The target is a bacterial toxin of the BrnT family, the toxic partner in a toxin–antitoxin pair.

Target sequence: MKFVWDEHKNQINIKKHGVSFDEAKEVFDGSPLVYFDVDSSLNEDRYIAIGFSGARLLAVAFVNRDAGTTRIISARKALKSEEKRYGRGY

Starting design, a 63-residue minibinder: MTVHRKIILTARRIRKKKGIPPEIFYSMKTKKWLVVYNIGDEHFEIELDTDKEVLALLREILQ

The predicted pose of the binder on its target:
């Protein structure tokens, strides 16, 4: 799996959420819970991956691109509701 | 149009008609789908094997 992102957005995400996109991509090394981001899916399908990076449970917004490439849009700590859903297995 | 695009558009129509969109999850661990929705006060969580089944369920909810 290949990852791409806007480095300017990565820097904003670090300041705003304390999460780098390098940390966020680690979520995809495990078995994340994925849900559709219905409100943000305009011209491309946007998803949220809930999973661990180290000891932190993160929520990573992403889109799939051609050739197995994943574009990371944003990343943050998981919300309480997302944590409960993840713990249930979905 | 892909099945996932159809799912997203149908979920938006459900939100517009009924006020609350369904939640649609995929578990990379189990490789199963989950659709969570309400009809009135009744809560449903339905596990499905495929994205095509998800779309069929959403179309049923929309009716």

The site centres on the target strand from Leu33 to Phe36. It is flanked by a helix and loop bearing Val38 and the acidic Asp39 and Asp45, and by the target's C-terminal Arg85, Arg88 and Tyr90. The binder pairs its first strand with that target strand, lays its first helix along the acidic side, and faces the C-terminal residues with its sheet.

Every structure and binding outcome here comes from prediction, not measurement. Each candidate makes replacements in the parent sequence, the best binder so far, and succeeds it only by ranking higher.

## Candidate 1: Glu45→Ile

The binder bearing Glu45→Ile is predicted to engage the target less tightly than the parent sequence does. Glutamate forms salt bridges with the target's Arg85 and Arg88, whereas isoleucine rests against Tyr90. The nonpolar contact apparently cannot make up for the lost charge pairing.

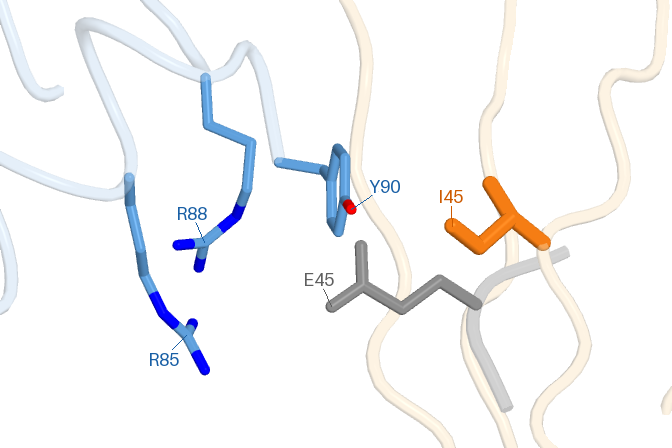
Glu45→Ile is shown with the old side chain in gray, the new one in orange, and target Arg85, Arg88 and Tyr90 in blue. In every panel, a dashed line is a polar contact in that particular model; the text counts only contacts that most of the models share.

## Candidate 2: Arg12→Tyr

Computationally, the binder carrying Arg12→Tyr binds comparably to the parent sequence, which is retained. Arginine lies against target Val38 and hydrogen-bonds to the backbone there and at Ser41, while tyrosine only grazes Val38. The contacts do not explain why this loss is tolerated.

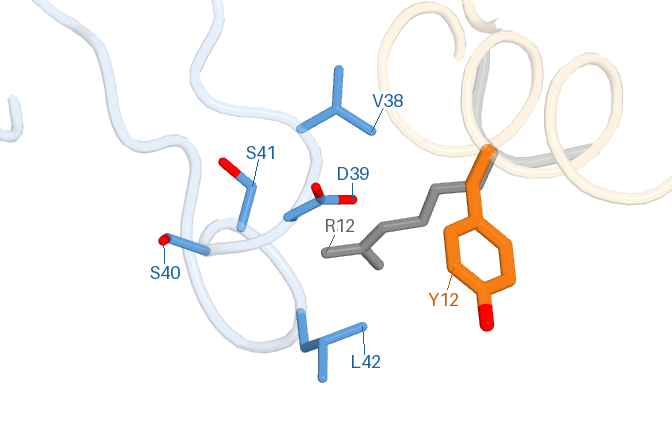
Arg12→Tyr is shown beside the target segment from Val38 to Leu42.

## Candidate 3: His4→Met

Once His4→Met is introduced, predicted binding becomes weaker. Histidine touches target Phe36 and hydrogen-bonds to Tyr47; methionine keeps only a nonpolar contact with Tyr47. The missing hydrogen bond is a plausible cause, although nearby packing also shifts, with binder Trp33 leaving target Phe36.

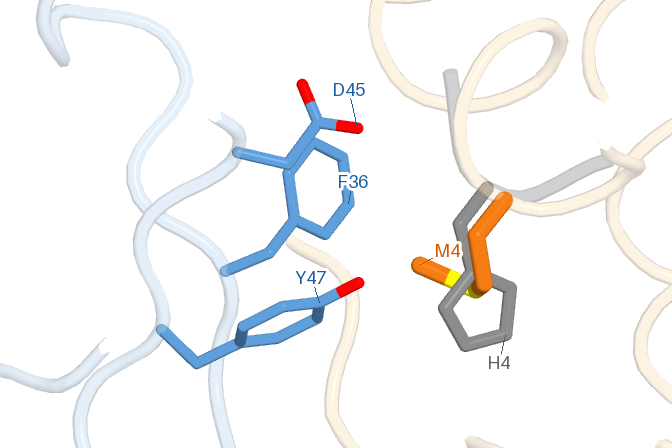
His4→Met is shown with target Phe36, Asp45 and Tyr47.

## Candidate 4: Ser27→Pro and Glu45→Lys

For modelled binding, Ser27→Pro with Glu45→Lys is strongly detrimental. Position 27 moves its contact from target Tyr90 to Leu33. Lysine hydrogen-bonds to target Tyr90 but gives up the bridges to Arg85 and Arg88. A positive charge near arginines and a proline in a strand are both likely liabilities, and their effects cannot be separated here.

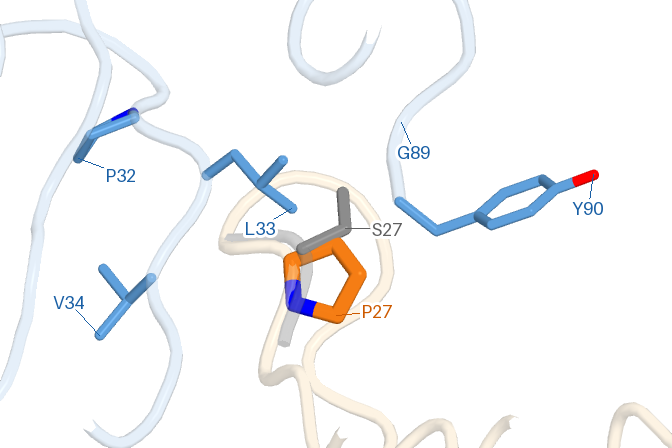
Ser27→Pro is shown with target Pro32, Leu33, Val34, Gly89 and Tyr90.

## Candidate 5: His4→Phe and Glu45→Lys

His4→Phe with Glu45→Lys amounts to a large predicted setback. The complex cannot be modelled reliably, so the new contacts are unknown. On chemical grounds, phenylalanine cannot reproduce histidine's hydrogen bond to target Tyr47, nor can lysine pair with the target's arginines.

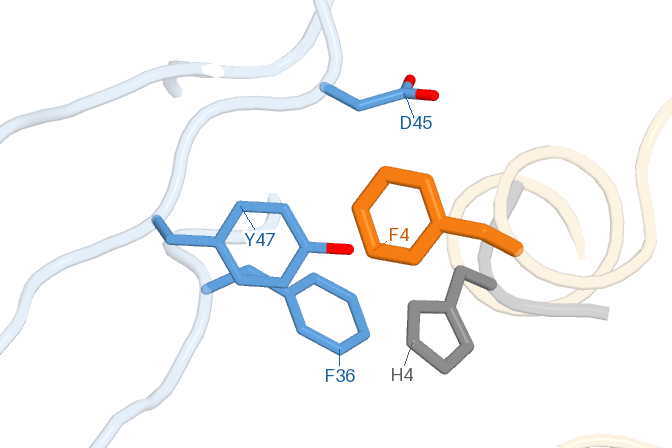
His4→Phe is shown with target Phe36, Asp45 and Tyr47.

## Candidate 6: Phe25→Ile and Leu34→Asn

The combination of Phe25→Ile and Leu34→Asn is classed as neutral for predicted affinity and is not carried forward. Isoleucine keeps phenylalanine's contacts with target Leu33 and Tyr35 and trades Arg85 for Tyr90. Asparagine, like leucine, touches target Tyr90. Meanwhile, target Arg85 switches its salt bridge from binder Glu45 to Glu23, so gains and losses may roughly cancel.

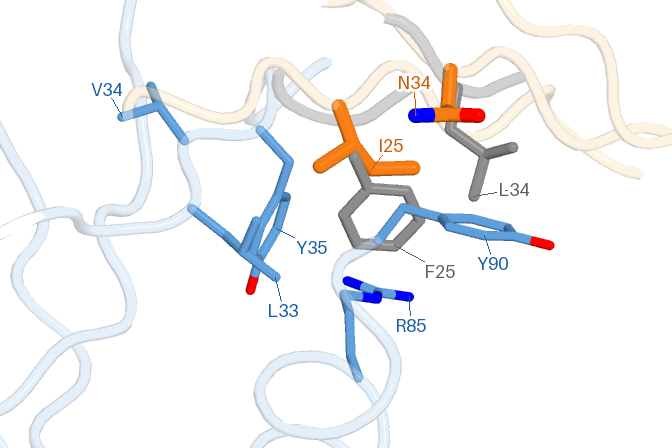
Phe25→Ile and Leu34→Asn are shown with target Leu33, Val34, Tyr35, Arg85 and Tyr90.

## Candidate 7: Leu34→Asn

With Leu34→Asn alone, the binder is expected to hold the target less tightly than the parent sequence does. Both side chains meet target Tyr90, but a polar amide probably suits the ring less well. The backbone hydrogen bond between binder Ile24 and target Phe36 also disappears. By comparison, Phe25→Ile seems to offset this cost in candidate 6.

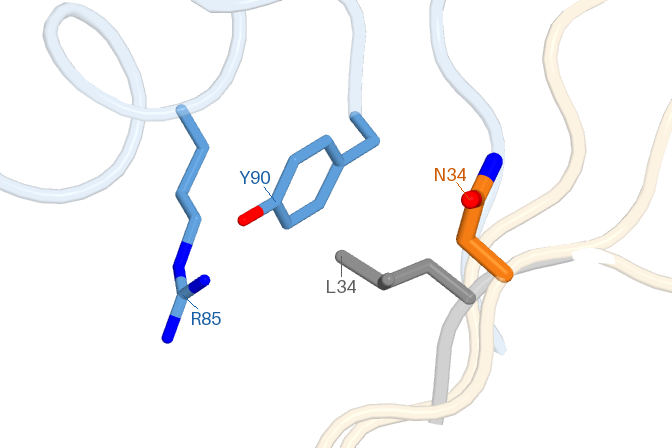
Leu34→Asn is shown with target Arg85 and Tyr90.

## Candidate 8: Ile8→Gly and Glu45→Gln

In computed binding, Ile8→Gly with Glu45→Gln compares very unfavorably with the parent sequence. Isoleucine fits against target Phe36, Ser41 and Asp45, while glycine scarcely reaches Phe36 and Val38. Glutamine loses the bridges to the target's arginines and finds no lasting partner. Binder Arg5 also loses its bridge to target Asp45, so damage on both flanks may account for the large drop.

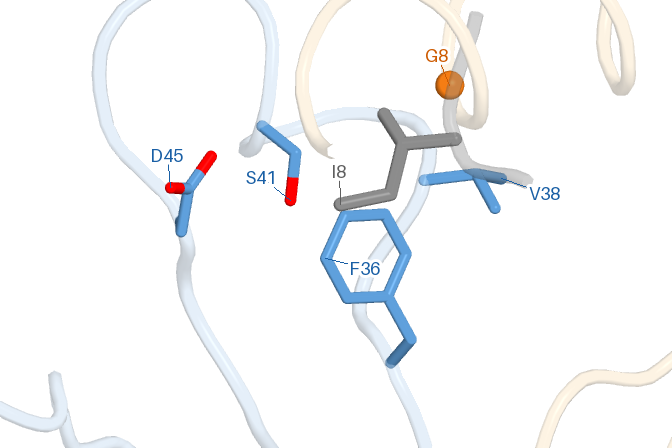
Ile8→Gly is shown with target Phe36, Val38, Ser41 and Asp45.

## Candidate 9: Arg5→Lys

With Arg5→Lys in place, the design becomes a weaker binder in the model. Lysine still touches target Asp45 but lacks arginine's salt bridge, and binder Ile8 slips away from target Ser41 and Asp45. Positive charge alone seems insufficient; arginine's reach and broad guanidinium group probably matter.

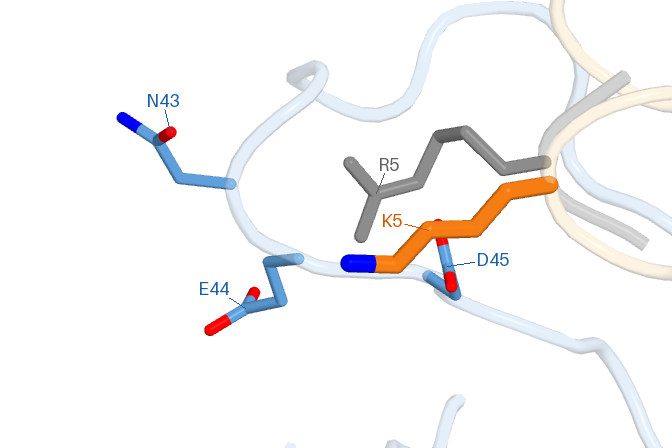
Arg5→Lys is shown with target Asn43, Glu44 and Asp45.

## Candidate 10: Tyr26→Trp

As far as predicted binding goes, Tyr26→Trp is detrimental. The backbone hydrogen bond to target Val34 persists, and the larger ring adds packing against the same residue. With nothing visibly lost, the contacts leave this result unexplained.

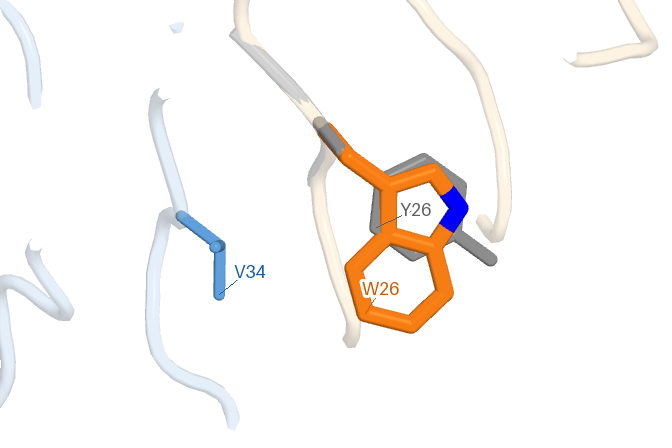
Tyr26→Trp is shown with target Val34.

## Candidate 11: Lys32→Trp

The prediction for Lys32→Trp is a setback. Lysine and tryptophan each merely brush target Tyr90, so the added bulk makes no substantial new contact. The reason for the decline is not evident at the interface.

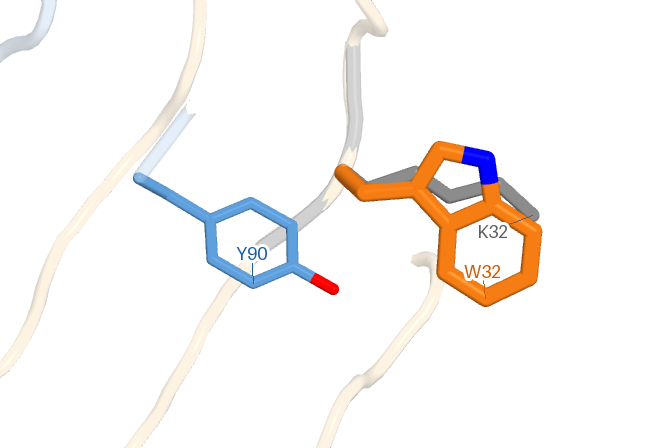
Lys32→Trp is shown with target Tyr90.

## Candidate 12: Glu45→Leu and Glu47→Ala

Glu45→Leu with Glu47→Ala is classed as sharply reducing computed affinity. Leucine exchanges the bridges to target Arg85 and Arg88 for contact with Tyr90, while alanine gives up the hydrogen bond and packing that binder Glu47 makes with that tyrosine. The drop exceeds that for Glu45→Ile, suggesting that Glu47 contributes too, although its effect is not isolated.

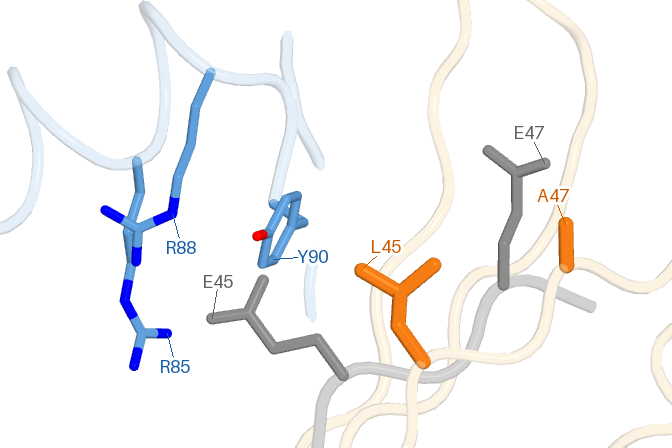
Glu45→Leu and Glu47→Ala are shown with target Arg85, Arg88 and Tyr90.

## Candidate 13: Ser27→Thr

The binder bearing Ser27→Thr is predicted to engage the target far less tightly than the parent sequence does. Serine sits against target Tyr90, but threonine has no stable target contact. Binder Glu45 also loses its bridges to target Arg85 and Arg88, hydrogen-bonding to Tyr90 instead. The extra methyl group, branching close to the backbone, may disturb how the target's C-terminus settles on the sheet.

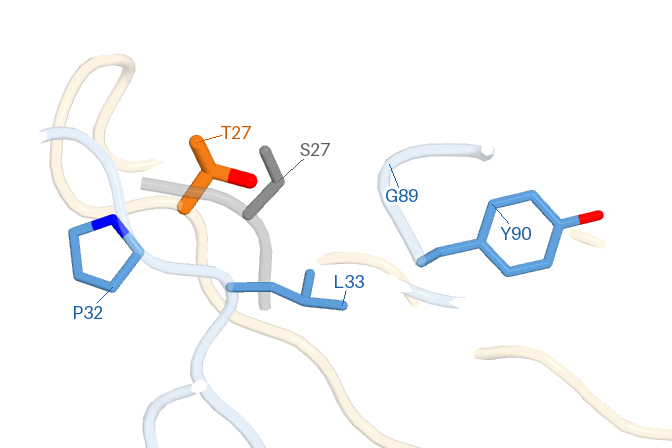
Ser27→Thr is shown with target Pro32, Leu33, Gly89 and Tyr90.

## Candidate 14: Arg5→Lys and Arg15→Gly

Computationally, the binder carrying Arg5→Lys and Arg15→Gly binds less well than the parent sequence. Lysine again touches target Asp45 without a salt bridge, and glycine removes the bridge to target Asp39. Since Arg5→Lys is already harmful alone, the cost of losing binder Arg15 is uncertain.

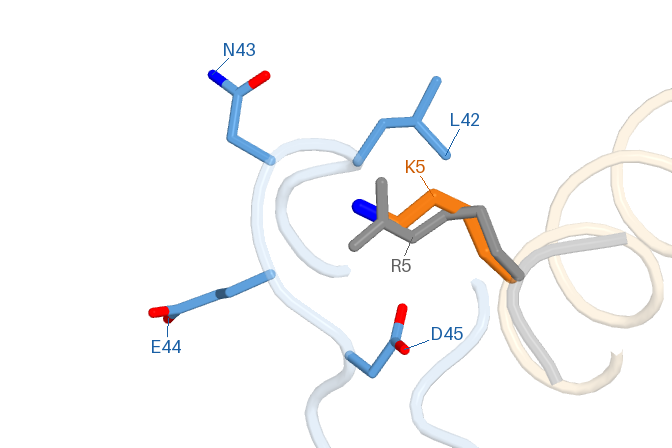
Arg5→Lys is shown beside the target loop from Leu42 to Asp45.

## Candidate 15: Arg5→Glu and Arg15→Val

Once Arg5→Glu and Arg15→Val are introduced, modelled binding becomes much weaker. The bridges to target Asp45 and Asp39 vanish, valine finds no consistent partner, and glutamate puts a negative charge beside Asp45. Repulsion plausibly explains the steeper fall than in candidate 14, though position 15 also differs.

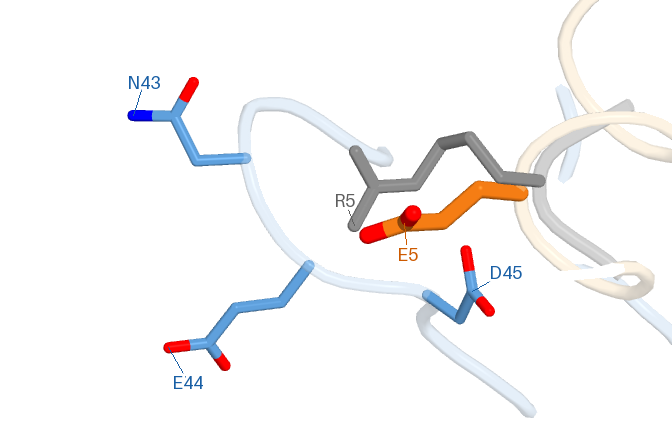
Arg5→Glu is shown with target Asn43, Glu44 and Asp45.

## Candidate 16: Ser27→Asn and Trp33→Phe

For predicted binding, Ser27→Asn with Trp33→Phe is beneficial, and both enter the parent sequence. Asparagine keeps serine's contact with target Tyr90 and adds a hydrogen bond to the backbone of Gly89. Phenylalanine preserves tryptophan's contact with target Phe36. The new bond is an attractive explanation, since asparagine reaches farther than serine without threonine's branch near the backbone, but neither replacement can be credited alone.

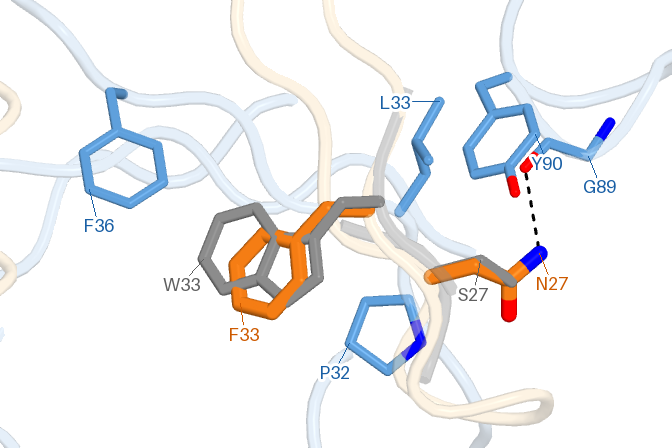
Ser27→Asn and Trp33→Phe are shown with target Pro32, Leu33, Phe36, Gly89 and Tyr90.

## Candidate 17: Ile24→Leu

Ile24→Leu is a predicted setback relative to the new parent sequence. Both isomers lie against target Phe36 and keep the backbone hydrogen bond to it, and binder Glu23 even gains a bridge to target Arg85. These contacts do not account for the decline; leucine's lower preference for strands is one possibility.

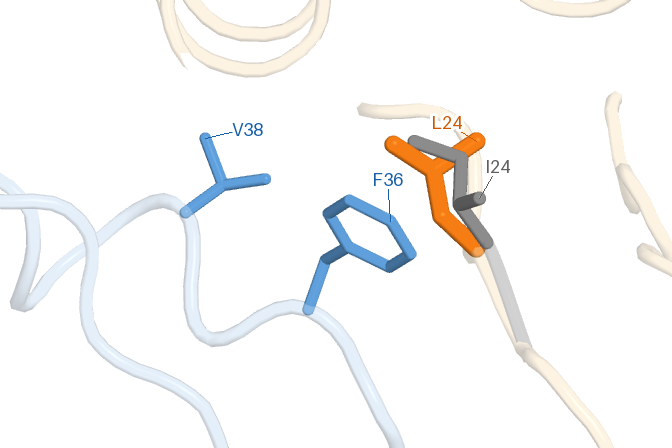
Ile24→Leu is shown with target Phe36 and Val38.

## Candidate 18: Phe25→Trp

Phe25→Trp is classed as greatly enhancing predicted affinity over the parent sequence and is carried forward. Tryptophan meets the same target residues as phenylalanine: Leu33, Tyr35, Arg85 and Tyr90. Its larger ring probably fills the space among them more completely. Nearby, binder Asn27 gains contact with target Leu33, and binder Met28 regains target Ser31.

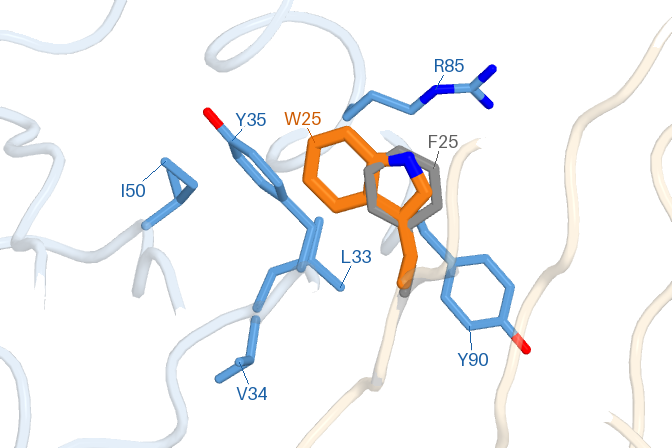
Phe25→Trp is shown with target Leu33, Val34, Tyr35, Ile50, Arg85 and Tyr90.

## The resulting design

The best design combines Phe25→Trp, Ser27→Asn and Trp33→Phe. It ranks far above the start in predicted binding, and its interface is modelled with confidence.

Final sequence: MTVHRKIILTARRIRKKKGIPPEIWYNMKTKKFLVVYNIGDEHFEIELDTDKEVLALLREILQ

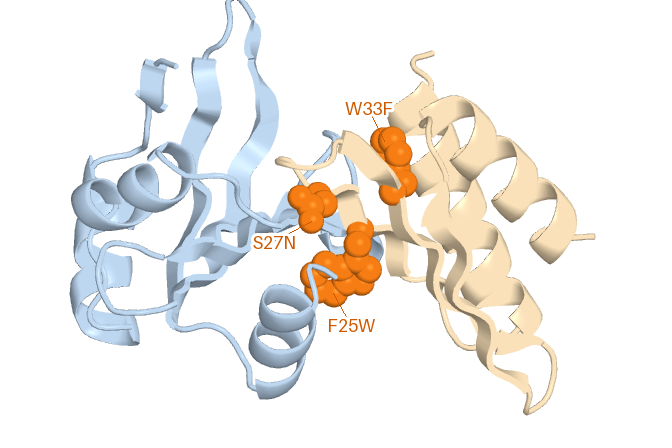
The final complex is shown with the target in pale blue, the binder in pale orange, and the side chains that differ from the start as orange spheres.

## What this target wants

At the centre, the predictions favor a binder strand whose backbone pairs with target Phe36, Val34 and Pro32 through Ile24, Tyr26 and the adjoining Met28. Binder position 25 does best with a large aromatic between the target's strand and C-terminus; tryptophan there is the only gain traced to a single replacement. Binder Asn27, reaching the backbone of target Gly89, and Phe33, against target Phe36, are favored as a pair.

On the flanks, the predictions favor complementary charge: binder Arg5 opposite target Asp45, and binder Glu45 opposite target Arg85 and Arg88. Binder Arg15 and Glu47 look worth keeping, though their evidence comes only from paired replacements. Hydrogen-bonding His4 suits target Tyr47, nonpolar Leu34 suits target Tyr90, and Ile8 probably supplies useful bulk against target Phe36. Binder position 12 tolerates tyrosine without gain.

The predictions disfavor removing or reversing the charges at binder positions 5 and 45, placing threonine at 27, and adding tryptophan at 26 or 32. Even Arg5→Lys and Ile24→Leu weaken modelled binding, so side-chain shape deserves as much attention here as chemical class.